# A minibinder against Burkholderiaceae nucleoside 2-deoxyribosyltransferase

The starting design was an 85-residue, three-helix minibinder modelled against a largely helical surface of nucleoside 2-deoxyribosyltransferase from Burkholderiaceae.

Target sequence: MKLYLAGPMTGLSKLNLRAFHEEAARLRAMGYEIANPVEFNVDRNAGWQACMRVDIPELVKCDGVRMLGDWESSPDATLERHIAMKLGMKVEYARQMMV

Starting design: QKLPKLTPEDIRIYRRLFRRLIPAFDRAFDRFDRRHGTKPGGPLSPREKRALTRVLLRVMDDYIAALERNGLTSELIYALAAASQ

In silico complex, binder last:
């Protein structure tokens, strides 16, 4: 089962990148195959649109999507969730951390 | 990398165009299903997945062109996404 990770990505924040890498490592240790967009969007100067052009084909290849905690604040994650729902993909949500 | 300065009008235009993007995807999915005889949310062959990918990317291309016609570059949109943090 291959899951796509979706969530806020602020190209300038290492905290968001770390959250993606940590969730990918956790899920891979559980046996999942993971499409982690921070791994295939390596150009740090690429704009949002260029990232989405790479992300959409990878999303279509997956069986489900895993929404990271603060996904509602991200237009790209919101769009990816919508596409996943239209494709009949499994939509999962990461466990919310205590605030 | 320097984030461009965002104006209230830039944010308003972005939100208006983004609100139209979701229905544009819905129409593209509906057209795809009619053309290919597929069910909404049903399984797709690898060939059908490639064809759908091209359709979805065209929707994105049209959206990006609309943003650019309204003076919103990719850097401004990136700043808008970052500012929502």
């Amino acid at each position: 089962m291959k899951l796509y990770l979706a969530g806020p990505m602020t190209g300038l924040s290492k905290l968001n990148l770390r959250a993606f890498h940590e969730e990918a490592a956790r899920l891979r240790a559980m046996g999942y195959e993971i499409a982690n967009p921070v791994e295939f969007n390596v150009d740090r100067n690429a704009g949002w649109q260029a990232c989405m052009r790479v992300d959409i084909p990878e999303l279509v290849k997956c069986d489900g999507v895993r929404m990271l905690g603060d996904w509602e604040s991200s237009p790209d994650a919101t769009l990816e969730r919508h596409i996943a729902m239209k494709l009949g993909m499994k939509v999962e949500y990461a466990r919310q951390m205590m605030v | 990398q320097k984030l461009p300065k965002l104006t209230p009008e830039d944010i308003r235009i972005y939100r208006r165009l983004f609100r139209r993007l979701i229905p544009a995807f819905d129409r593209a999915f509906d057209r795809f299903d009619r053309r290919h005889g597929t069910k909404p949310g049903g399984p797709l062959s690898p060939r059908e997945k490639r064809a759908l990918t091209r359709v979805l990317l065209r929707v994105m291309d049209d959206y990006i062109a609309a943003l650019e016609r309204n003076g919103l570059t990719s850097e401004l949109i990136y700043a808008l996404a970052a500012a929502s943090q």

Binder helix 1 lay along target P75, L79, H82, I83, K86 and L87, with binder D26 forming a salt bridge to K86. Helix 2 followed the target from W48 to V60, pairing binder D61 with target R53. Helix 3 reached target W48 and the T10–G11 loop.

All structures were predicted, and computation rather than experiment decided whether a mutation strengthened binding, weakened it or left it alone. Each round mutated the reference, meaning the best design up to that point.

## Helices 1 and 2 across the target's helical face

Round 1 combined I22V and F29W and scored far below the starting design. Binder I22 had rested on target H82, and binder F29 on target I83, K86 and L87. The variant could not be placed reliably. Valine may have been too short or tryptophan too bulky, but their effects could not be separated.

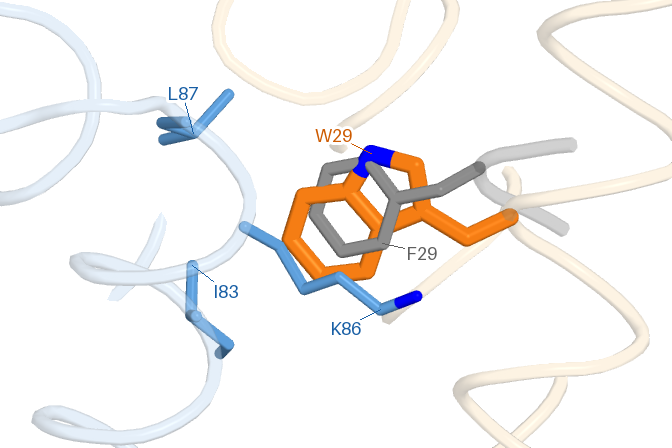
F29W beside target I83, K86 and L87, with the old side chain in gray, the new one in orange and target residues in blue. Each close-up shows one of several predicted models, with close polar atoms joined by dashes; some don't hold up in repeat predictions, and the text doesn't count them.

L56K with D61N, in round 2, also scored far below the reference. Binder L56 had packed against target I56, while binder D61 paired with target R53. No trustworthy complex emerged, plausibly because the mutations put a charge into a hydrophobic contact and removed one from a salt bridge.

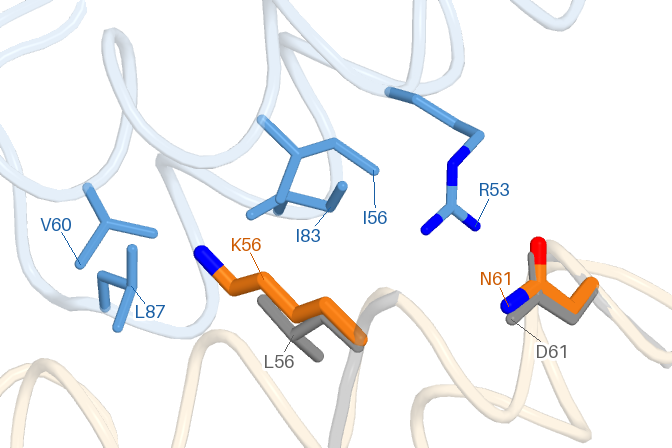
L56K and D61N laid onto the earlier design's pose, with target R53, I56, V60, I83 and L87.

Round 3 tried L52F and I64M, which scored below the reference. Binder L52 had only grazed target L87, whereas F52 packed against K86 and L87. Binder M64 kept target Q49 and added W48. Helix 1 contacts were reshuffled, however: F25 lost target I83, F29 traded L87 for H82, and the salt bridge to K86 passed from binder D26 to D33. The added packing may have displaced better contacts.

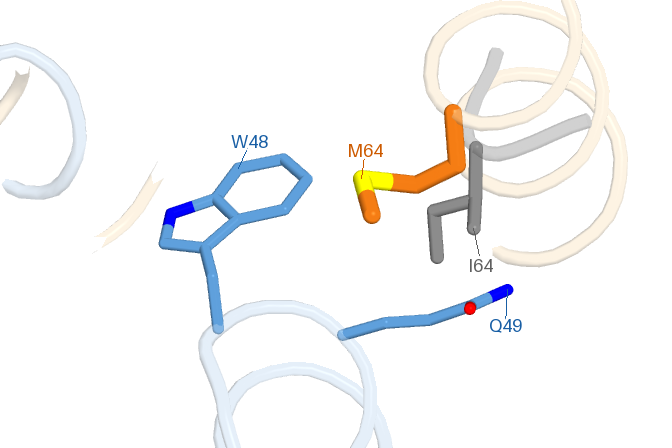
I64M next to target W48 and Q49.

In round 4, F29L and G41D scored far below the reference. Binder F29 had covered target I83, K86 and L87, and binder G41 had shared a backbone hydrogen bond with K86. The variant's placement was uncertain. Leucine offers less surface than phenylalanine, and aspartate may have resisted a loop shape that glycine allowed.

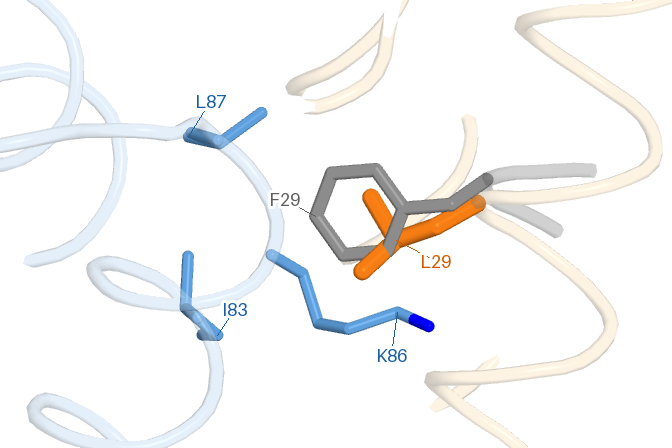
F29L beside target I83, K86 and L87.

## Around target W48, I56 and P75

Round 5 paired D61V with I77G and scored below the reference. The salt bridge from binder D61 to target R53 gave way to a light brush of valine against Q49 and R53. Binder I77 had leaned on target W48, but glycine held no lasting contact. Either loss could have contributed.

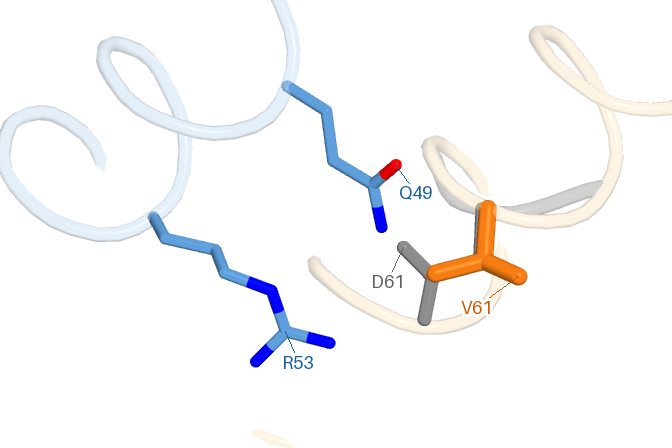
D61V near target Q49 and R53.

Y14R and L56V followed in round 6, scoring far below the reference. Binder Y14 had lain against target P75, and binder L56 against target I56. No dependable arrangement was found for the variant. Valine is shorter than leucine and less suited to a helix, though replacing the tyrosine ring with a charged chain may also have mattered.

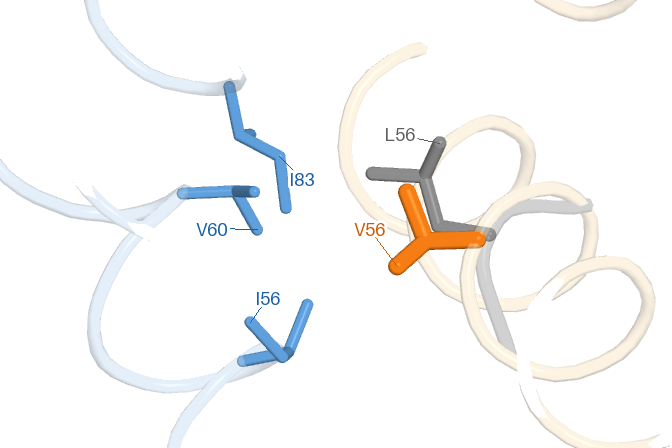
L56V among target I56, V60 and I83.

Round 7 introduced M60L and S84P, which scored far above the starting design and were both carried forward. Binder L60 kept methionine's packing against target W48 and M52 and exchanged I56 for R53. Binder P84 gave up serine's hydrogen bond to the backbone of target S73. Elsewhere, binder I22 gained target L79, A81 gained W48, and A82 gained T10. The less flexible leucine may have seated helix 2 better, or proline may have settled the end of helix 3. Neither was tested alone.

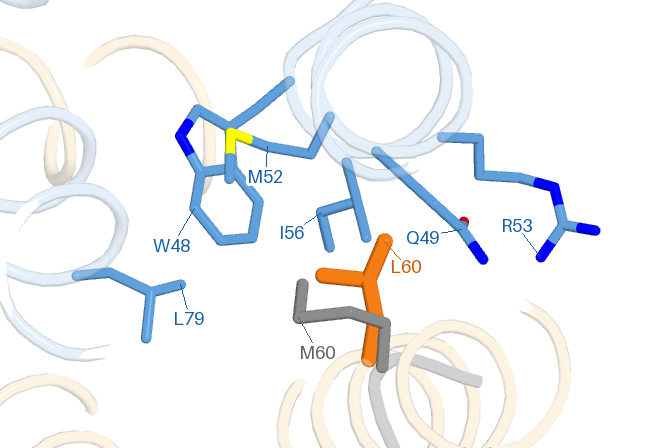
M60L among target W48, Q49, M52, R53, I56 and L79.

With F18R and I22F, round 8 scored above the new reference and replaced it. Binder R18 still packed against target P75 and added hydrogen bonds to its backbone and to T78. Arginine suits such a spot because it carries hydrogen-bond donors on a long nonpolar stem. The broader F22 kept target L79 and H82 and extended to T78. In helix 3, I77 and Y78 gained target P75, and Y78 hydrogen-bonded to D76. Binder Y78 stopped packing against target G11 and G47, and A81 left W48.

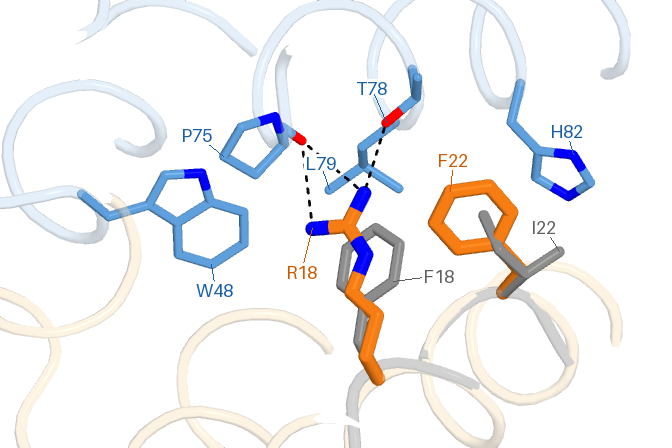
I22F and F18R with target W48, P75, T78, L79 and H82.

Round 9, L60R with S74N, scored below that reference. Binder R60 still met target W48 and M52 but touched I56 instead of R53, and its charge probably suited this largely hydrophobic patch poorly. Binder S74 had shared a backbone hydrogen bond with target W48 and touched Q49, whereas N74 only packed against W48. Binder I77 also lost target P75.

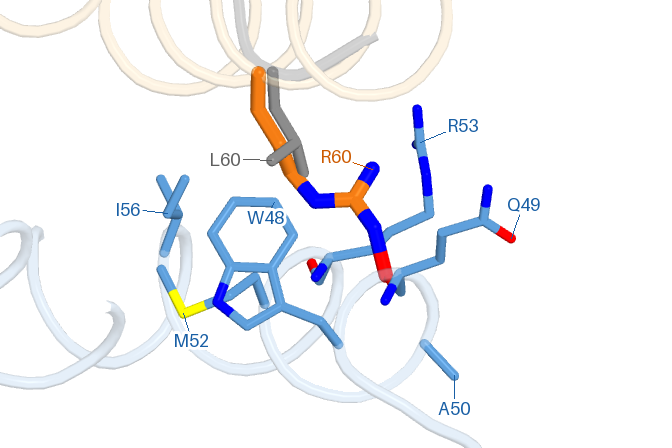
L60R among target W48, Q49, A50, M52, R53 and I56.

## Helix 1 over target L79

F25M and R47A scored below the reference in round 10. Binder F25 had spanned target L79 and I83, but methionine reached only L79. Binder position 47 had no persistent contact in either form. Helix 3 gained hydrogen bonds to target W48 and Q49, while its I77 and Y78 lost P75 and Y78 lost its bond to D76. The missing ring was the more direct explanation, although R47A could have acted indirectly.

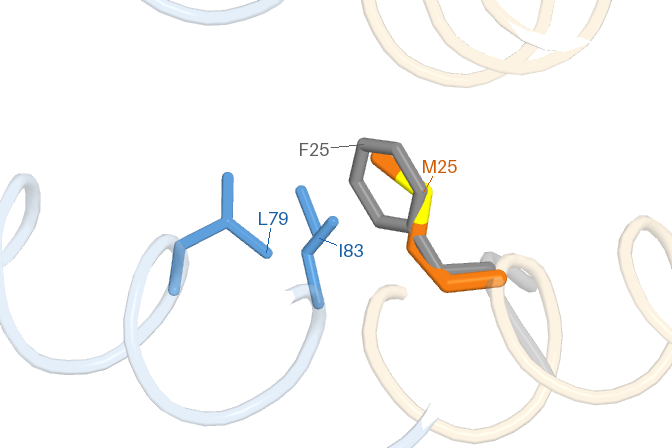
F25M beside target L79 and I83.

Round 11 tested F25L with K49E and scored far below the reference. Binder L25 only skimmed target L79, H82 and I83. Binder F22 lost target T78, and I77 and Y78 lost P75. Binder E49 lay against target V60 as lysine had. Leucine seemed too small to replace the ring, though the charge reversal may have added to the drop.

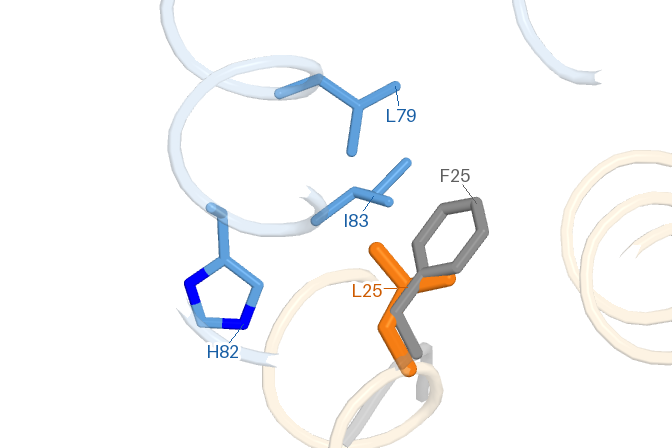
F25L near target L79, H82 and I83.

In round 12, Q1N and L21Y scored about level with the reference and were not kept. Binder Q1 had grazed target G11 and binder L21 had rested on target L79, but neither replacement held a contact. Binder R18 lost its hold on target P75 and T78. New packing may have compensated: binder Y14 on target P75, Y63 on L79, and L67 on W48.

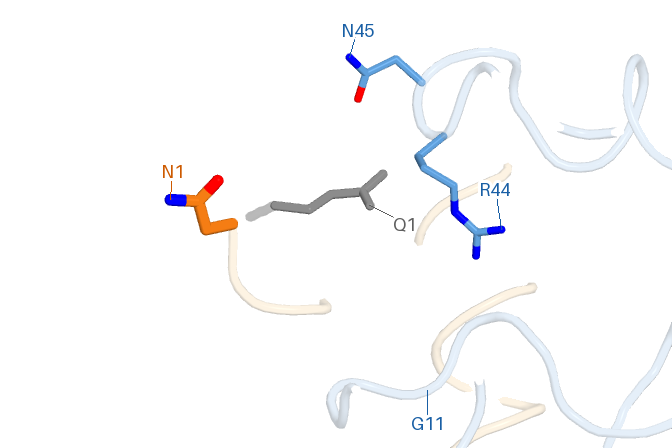
Q1N with target G11, R44 and N45.

## The target's P75–L87 helix and its surroundings

F22M and G41S, in round 13, scored far below the reference. Binder F22 had covered target T78, L79 and H82, while G41 lightly touched K86, L87 and G88. The variant had no reliable placement. Both the lost ring and the lost flexibility of glycine were plausible causes.

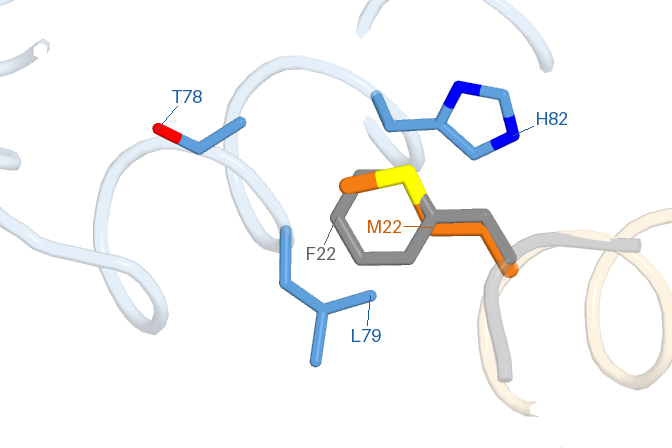
F22M beside target T78, L79 and H82.

Round 14 brought R18K and L60F, which scored below the reference. Binder K18 kept the positive charge but none of arginine's contacts with target P75 and T78, suggesting that reach and hydrogen-bond geometry mattered more than charge. Binder F60 kept target W48 and M52, dropped R53 and added Q49 and L79. Its bulk may have disturbed helix 3, where I77 and Y78 left target P75 and the hydrogen bond to D76 broke.

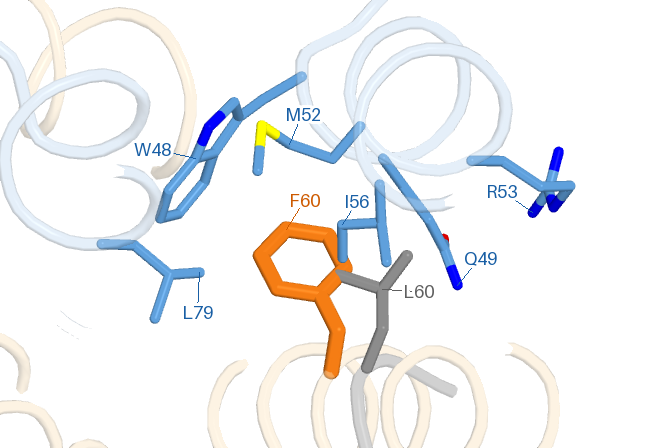
L60F among target W48, Q49, M52, R53, I56 and L79.

The round 15 pair, F29M and G42A, scored below the reference. Binder M29 met target I83, K86 and L87 just as phenylalanine had, while A42 lost glycine's faint touch on L87. The salt bridge to target K86 moved from binder D26 to D30, and binder G41 gained a backbone hydrogen bond with L87. These contacts did not clearly explain the decline.

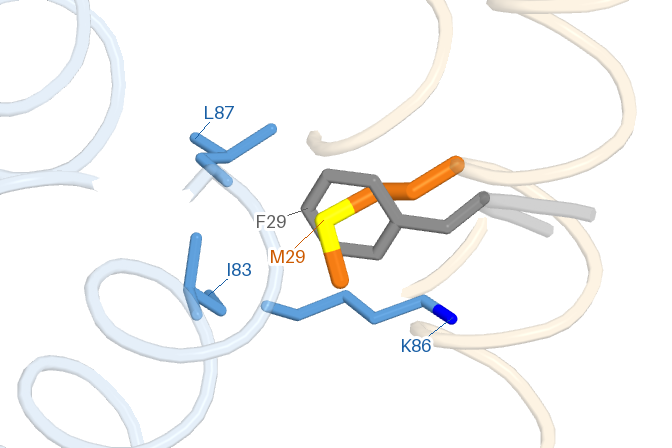
F29M beside target I83, K86 and L87.

Round 16 combined R18L and K49V and scored far below the reference. Binder L18 stayed against target P75, but its side chain could not hydrogen-bond to that backbone or to T78. The short V49 hardly reached target V60. Binder I77 and Y78 again lost P75, and Y78 its bond to D76, so the cost may have been spread across all three helices.

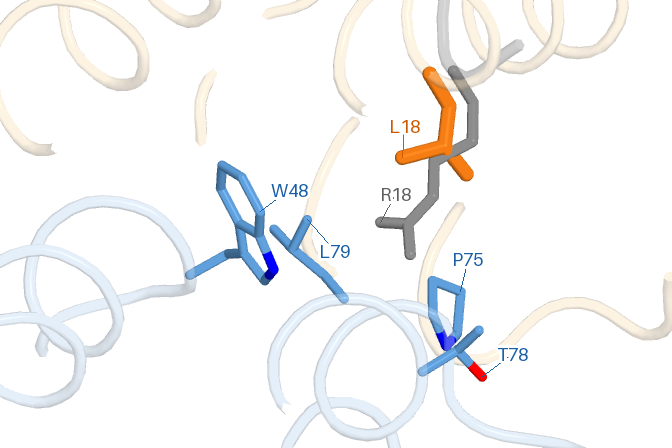
R18L with target W48, P75, T78 and L79.

## The whole interface

The best design came from round 8. It carried F18R, I22F, M60L and S84P, scored far above the start, and had a confidently predicted interface.

Final design: QKLPKLTPEDIRIYRRLRRRLFPAFDRAFDRFDRRHGTKPGGPLSPREKRALTRVLLRVLDDYIAALERNGLTSELIYALAAAPQ

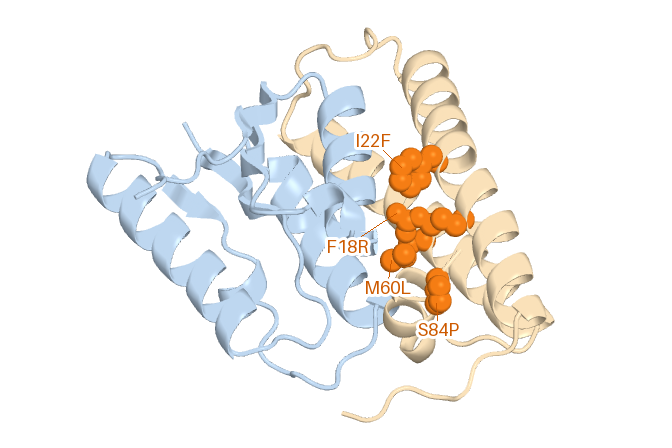
The final complex, with the target in pale blue, the binder in pale orange and side chains that differ from the start as orange spheres.

Because mutations came in pairs, preferences at single positions remained inferences. On binder helix 1, the predictions favored phenylalanines at 22, 25 and 29, covering the target from T78 to L87. They also favored arginine at 18 beside target P75 and T78, although round 12 suggested that other packing could stand in for its contacts.

On helix 2, they favored leucines at 56 and 60 against target I56, W48 and M52. Around this hydrophobic core, the best design kept acidic D26 and D61 opposite target K86 and R53. Its helix 3 placed I77 and Y78 across target W48 and P75, with the tyrosine hydrogen-bonded to D76.

The predictions argued against positive charge at binder 56 or 60, smaller side chains in place of the helix 1 phenylalanines, and extra bulk at 29 or 60. They also disfavored designs that shortened L56 or I77, neutralized D61, or replaced K49 or the loop glycines at 41 and 42.